# Side-chain substitutions in a minibinder against a Myxococcota glyoxalase-family protein

A tryptophan on one of the target's helices marks this site, where it forms a hydrophobic patch with nearby leucines, a proline and a phenylalanine. Beside the patch runs a proline-rich loop. The target is a glyoxalase/fosfomycin resistance/dioxygenase domain-containing protein from Myxococcota, and the design is a 66-residue minibinder. All structures and binding outcomes here are computational estimates, with no measurement behind them.

Target sequence: MELCLLPVLDPRGAAPFYEQLGFVVVAADDEEVVMERPGLQLVLEKTDALEPDDGKPRLTLRVSLDVLDRVWKRDERDEPTLPGPTLSPEGAFEYRARDPSGNRVRITAPLPEPEGAA

Starting binder: MTFEELEEEFFREFYELLADFLRSIEKAGGDSAAQQRATLRFFRRLVRLIKKYDKRFEKLEEELQQ

The predicted pose of the binder on its target:
Amino acid sequence: MELCLLPVLDPRGAAPFYEQLGFVVVAADDEEVVMERPGLQLVLEKTDALEPDDGKPRLTLRVSLDVLDRVWKRDERDEPTLPGPTLSPEGAFEYRARDPSGNRVRITAPLPEPEGAA
Amino acid sequence: MTFEELEEEFFREFYELLADFLRSIEKAGGDSAAQQRATLRFFRRLVRLIKKYDKRFEKLEEELQQ
């Protein structure tokens, strides 16, 4: 189980963003929300200081194509000029999202693959 | 129709979308805007294809359970 600590302005307010990405809340109070998905625990920690400063994603997640589409469509509705998904050389769609606090979250979704090569 | 036959139909359509995408990328050359337009078109068509087949798989499952 990996652990990611992520500063956010409002832990409870940020939780819905991560729920759509497959996380489930396992503990919550006013200072932090602990969420889990397979192989990863995410701790949203309250902070008053929100200055993203290096341009790198704070979190990279593999999701389904449907989840990636929903996240992008939500963002496009609010800002139609945002860059959309790109395709990596490895054959996965990639989308760079922002959580409610402005943290960079990189979301990937693989192309369909036949099971057992058929 | 079997689940295997339906899956084969899905991948035939998917590979057609992929082939169209690759031709569009080749035609775009190094033009980043054209490449991104091709990528978004492929993305939207693939999402639509997956939703189409999700419904077809549901229907086939229901038919086999009666």

Binder helix 2 sets F43 among target L65, L68, D69, W72, P85 and F93, while its Q36 hydrogen-bonds to the backbone of target P85. From helix 1, binder F10, F11 and F14 gather around target P112. Each mutant is built on and compared with the baseline, the best design so far. Substitutions always refer to the binder.

1. F10Q is predicted to bind worse than the starting design. The helix 1 phenylalanine rests against target P112, whereas glutamine finds no lasting contact. Aromatic faces pair well with proline rings, and a flexible polar amide is probably a poor replacement.

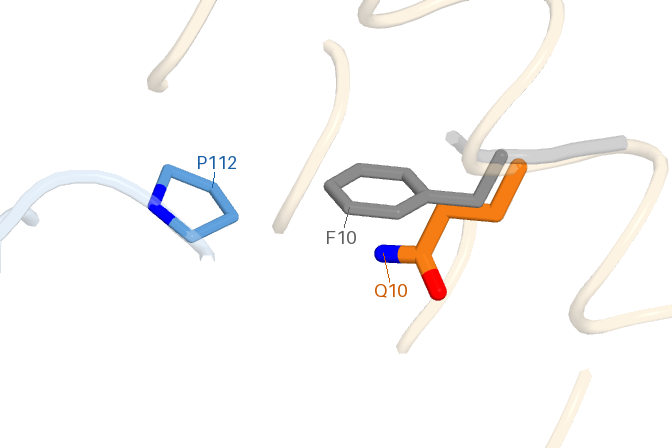
F10Q beside target P112, with the old side chain in gray, the new one in orange and the target's residues in blue. These views use one predicted model apiece and draw its polar contacts as dashes; a bond that most other predictions lack is treated as absent in the text.

2. F10L/I50Y comes out behind in the prediction. Leucine at position 10 loses target P112, although tyrosine at position 50 on helix 2 keeps target L65 and reaches P112 itself. Losing the F10 ring may again be the cost, but the two substitutions are not separated.

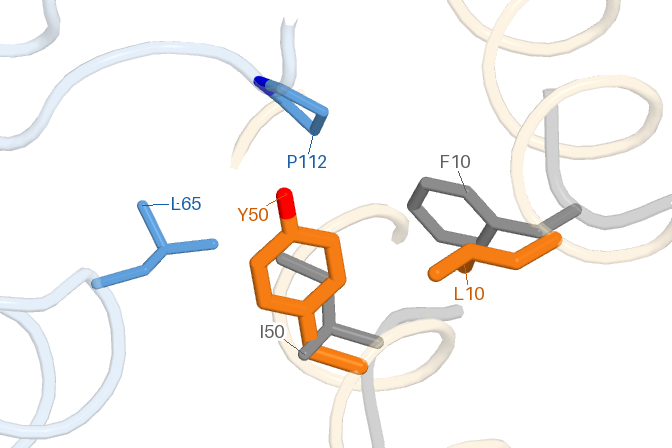
I50Y and F10L with target L65 and P112.

3. Q36M has a large negative predicted effect. Methionine cannot reproduce the hydrogen bond from glutamine to the backbone of target P85, and the mutant cannot be placed reliably on the target. A nonpolar side chain may be ill suited to this stretch of accessible backbone.

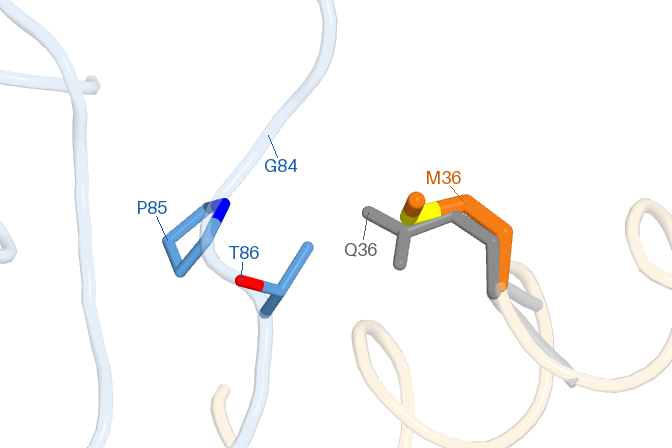
Q36M laid onto the baseline pose, near target G84, P85 and T86.

4. T39Y/F43I scores far below the baseline. On helix 2, T39 originally touches target T86, and F43 fills the patch around target W72. No dependable binding arrangement emerges for the mutant. The bulky tyrosine could crowd the target strand, the isoleucine could underfill the patch, or both.

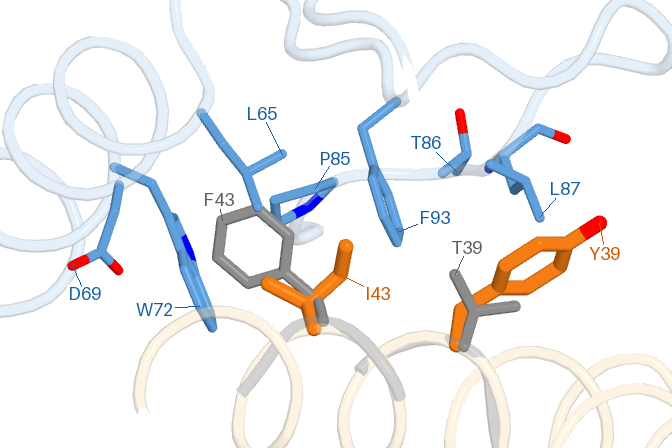
F43I and T39Y overlaid on the baseline pose, with target residues including W72, T86 and F93.

5. With F11A/F43W, predicted binding is sharply reduced. Alanine removes the helix 1 ring that lies along target P112, E113 and P114, while tryptophan enlarges the ring facing target W72 and F93. The modelled complex is too uncertain to show new contacts, so neither lost surface nor crowding can be singled out.

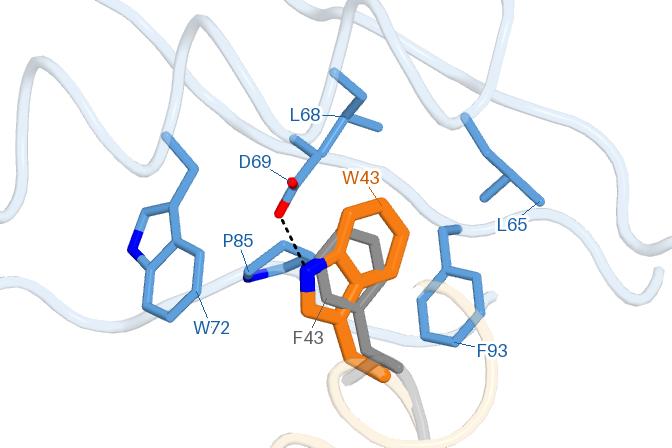
F43W among target L65, L68, D69, W72, P85 and F93.

6. T39V/R44K comes out ahead in the prediction. Valine resembles threonine in shape, with a methyl in place of the hydroxyl, and it keeps target T86 while adding L87 and F93. Further along helix 2, lysine lies against target W72, which arginine only grazes. Better nonpolar contact at either position could explain the gain. Both substitutions are carried forward into the new baseline.

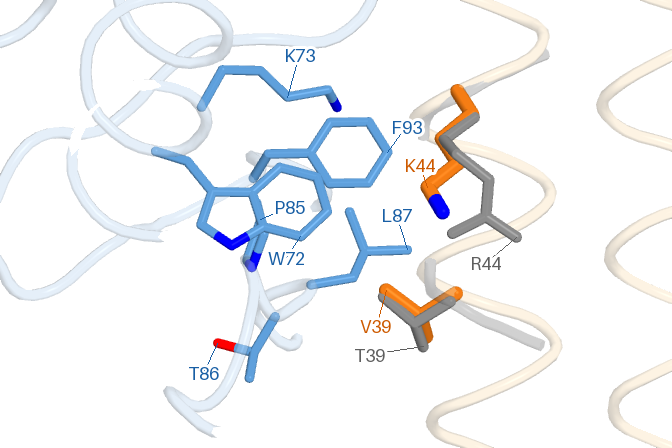
T39V and R44K with target W72, K73, P85, T86, L87 and F93.

7. F43W/V47F is predicted to bind far worse than the new baseline. Before the change, F43 is closely surrounded by the target's hydrophobic patch and V47 meets target D69. Afterwards, the binder's position is unresolved. Enlarging side chains on neighbouring helical turns plausibly overfills this face, though the share of each is unknown.

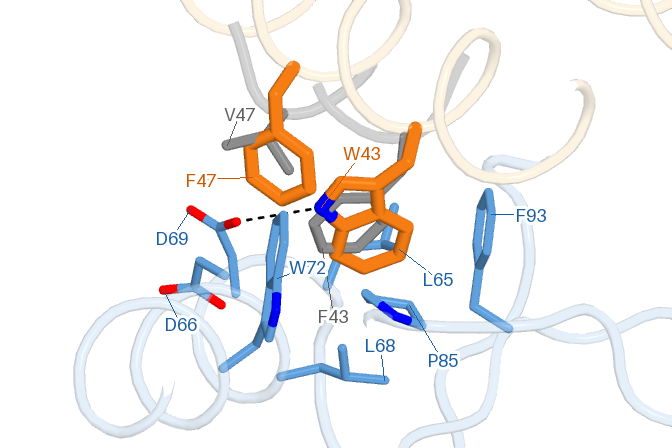
F43W and V47F with target residues including L65, D69, W72 and F93.

8. Q36G scores below the baseline. The hydrogen bond to the backbone of target P85 disappears, and glycine offers no steady contact in return. Its flexibility may also loosen helix 2.

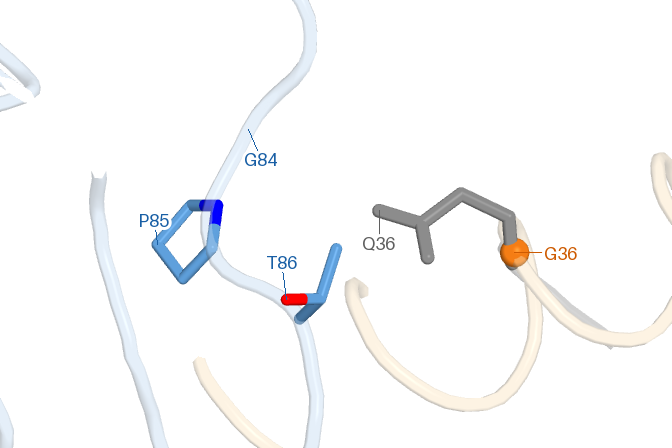
Q36G next to target G84, P85 and T86.

9. For F43G, the predicted effect is strongly negative. Glycine deletes the ring that touches target L65, L68, D69, W72, P85 and F93, and no trustworthy complex is obtained. This lone substitution points to F43 as an anchor, although glycine could also weaken the helix.

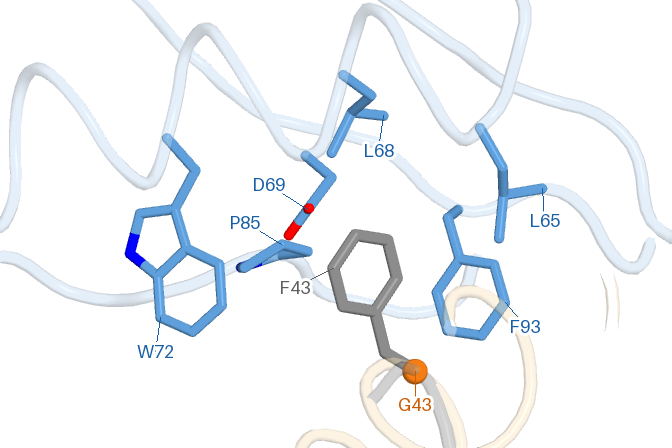
F43G placed on the baseline pose, amid target L65, L68, D69, W72, P85 and F93.

10. F43V falls far behind in the prediction. Valine is hydrophobic, yet the mutant has no well-defined placement. A short branched side chain probably cannot span the patch from target L65 to P85 as phenylalanine does, so size and shape appear to matter along with hydrophobicity.

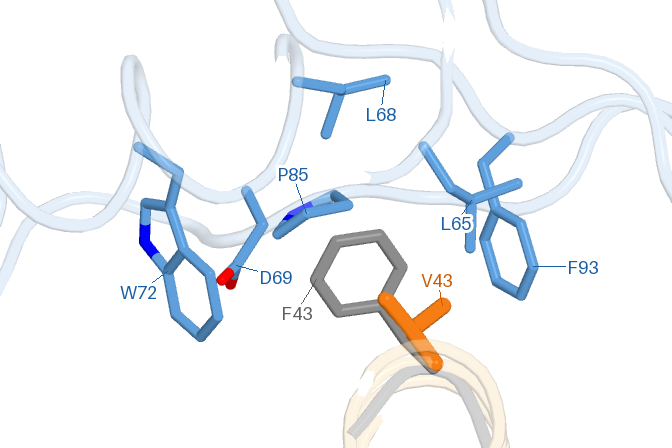
F43V superimposed on the baseline pose, with target L65, L68, D69, W72, P85 and F93.

11. F14T/K51Q reduces predicted binding. Threonine on helix 1 still touches target P112, while glutamine on helix 2 gives up lysine's marginal contact with target D66 and D69. Other contacts shift: binder F10 and F11 leave target P112, and F11 also leaves E113. Binder Y15, F42 and L46 gain target P114, P112 and F93, respectively. The disturbed aromatic cluster may be responsible, as may the removal of a positive charge near the aspartates.

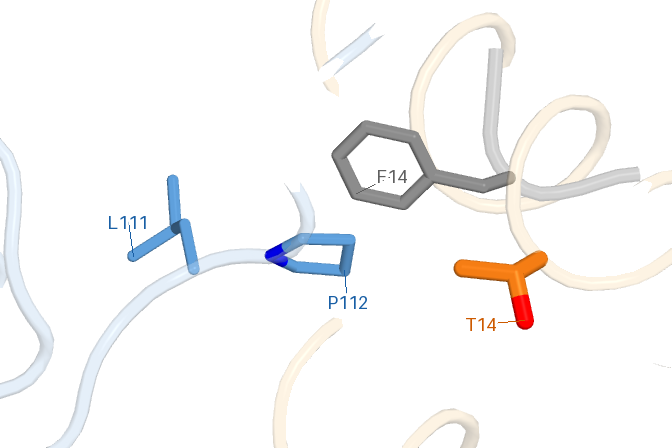
F14T beside target L111 and P112.

12. Q36A scores far below the baseline. Alanine has no side-chain group to hydrogen-bond with target P85, and the binding mode becomes uncertain. Like methionine, it puts a nonpolar group at a position that seems to prefer polarity. The contacts do not explain why it fares worse than glycine.

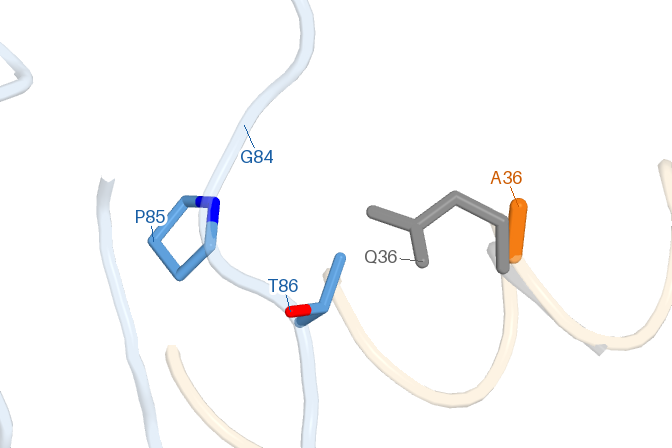
Q36A laid onto the baseline pose, by target G84, P85 and T86.

13. F11Y/Q36A is predicted to bind much worse. Tyrosine adds a hydroxyl to the ring lying along target P112, E113 and P114, and alanine again removes the bond to target P85. No reliable complex results. Since Q36A alone produces a large drop, this mutant says little about tyrosine at position 11.

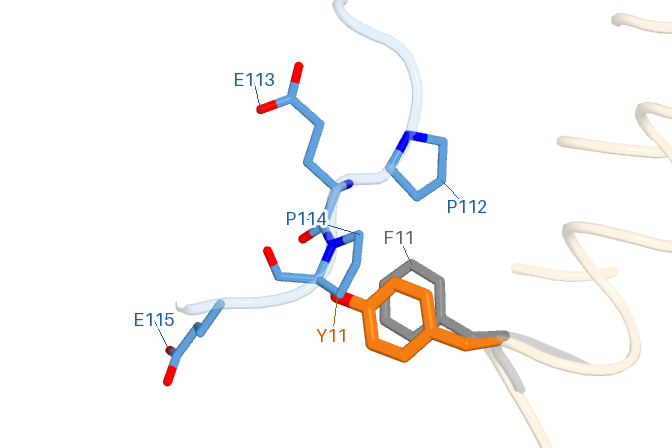
F11Y overlaid on the baseline pose, along target P112, E113, P114 and E115.

14. Predicted binding is greatly reduced for F43V/L46M. In the baseline, F43 occupies the hydrophobic patch and its helix 2 neighbour L46 bridges target L65 and P112. The mutant's contacts cannot be assigned with confidence. F43V is enough to account for the loss, and methionine brings no evident rescue.

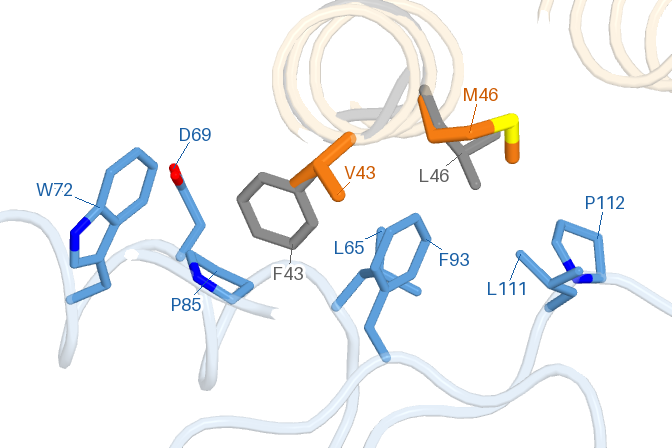
F43V and L46M on the baseline pose, with target residues including L65, W72, F93 and P112.

15. F11L comes out behind the baseline in the prediction. Phenylalanine covers target P112, E113 and P114, but leucine holds on to none of them. The reach and flat face of the ring probably suit this loop better than a branched aliphatic group.

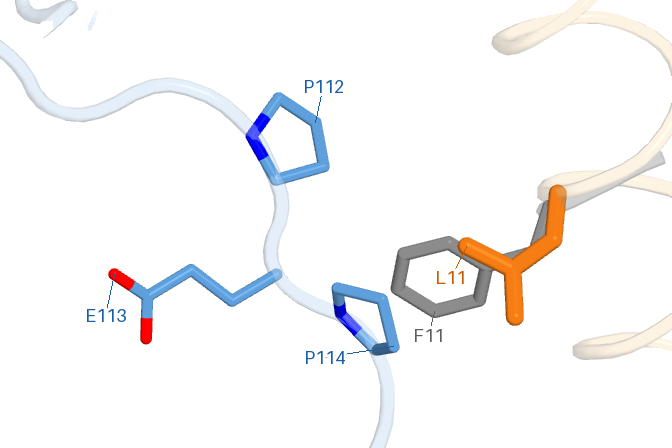
F11L alongside target P112, E113 and P114.

16. Q36E leaves predicted binding essentially unchanged, and the baseline keeps glutamine. Glutamate makes no persistent target contact, so the hydrogen bond to P85 is gone, and binder V39 also loses target F93. That bond alone therefore cannot explain the losses with methionine, glycine and alanine. A polar side chain of about glutamine's size may be what counts.

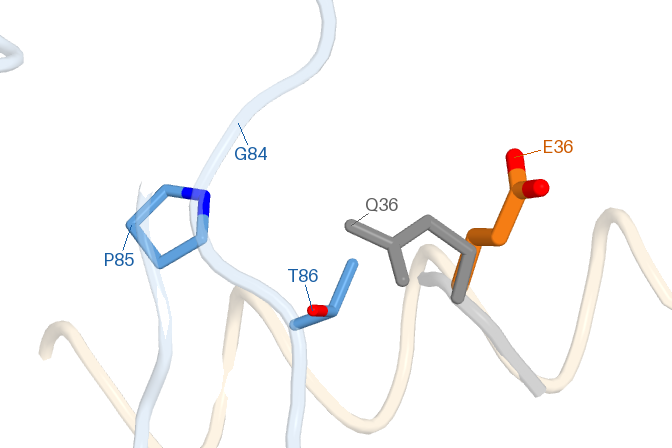
Q36E near target G84, P85 and T86.

17. F14L has a strongly negative predicted effect. Leucine touches target P112 just as phenylalanine does, so the contacts leave the size of the drop unexplained. One inference, consistent with the mutant containing F14T, is that helix 1 needs an aromatic ring here to sit well against the loop.

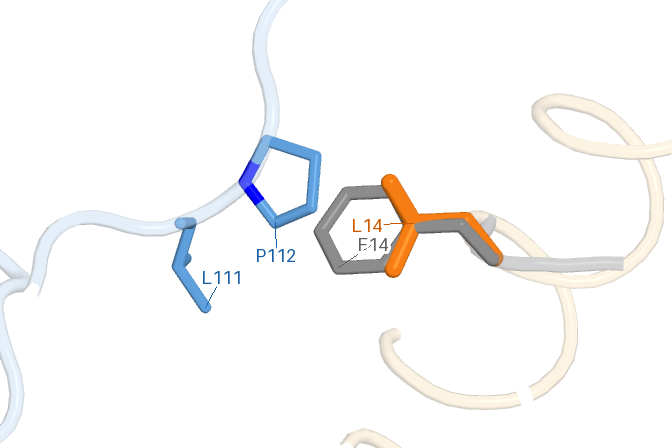
F14L with target L111 and P112.

18. L40I improves predicted binding and is kept. Isoleucine on helix 2 retains target W72 and G84 and adds P85, while binder F14 gains target L111. The side chain is no larger, but it branches closer to the backbone, which may fit the surface between the tryptophan and the loop more closely.

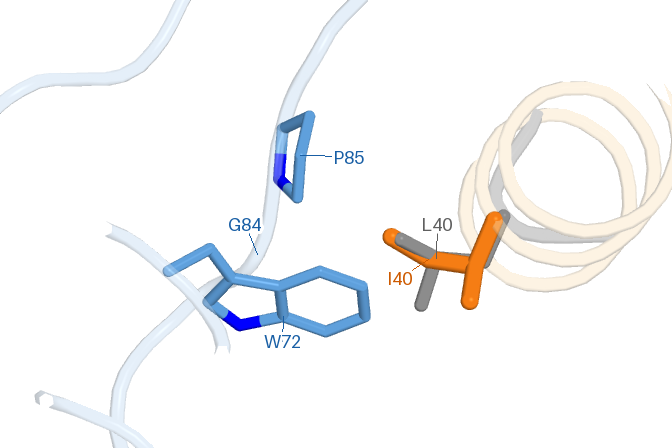
L40I against target W72, G84 and P85.

The best design overall carries T39V/L40I/R44K. It is predicted to bind better than the starting design, and its interface is modelled with confidence.

Final binder: MTFEELEEEFFREFYELLADFLRSIEKAGGDSAAQQRAVIRFFKRLVRLIKKYDKRFEKLEEELQQ

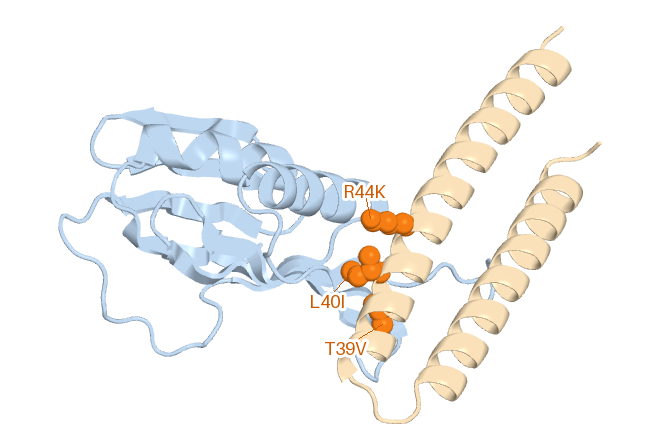
The whole final complex, with the target in pale blue, the binder in pale orange and the T39V/L40I/R44K side chains as orange spheres.

The predictions favor a binder that anchors F43 in the patch around target W72 and F93. Around that anchor they favor compact, beta-branched hydrophobic residues, V39 toward target L87 and F93 and I40 toward target W72 and P85, with K44 lying against the tryptophan. I40 helps as a single substitution, whereas V39 and K44 are supported only as a pair. At the target's P112 loop, the preference is for phenylalanines at binder positions 10, 11 and 14. Position 36 does best with a polar side chain, either glutamine or glutamate.

The predictions argue against shrinking F43, replacing the helix 1 rings with leucine or polar residues, and putting methionine, alanine or glycine at position 36. Tryptophan at position 43 also looks risky, although it appears only alongside other substitutions.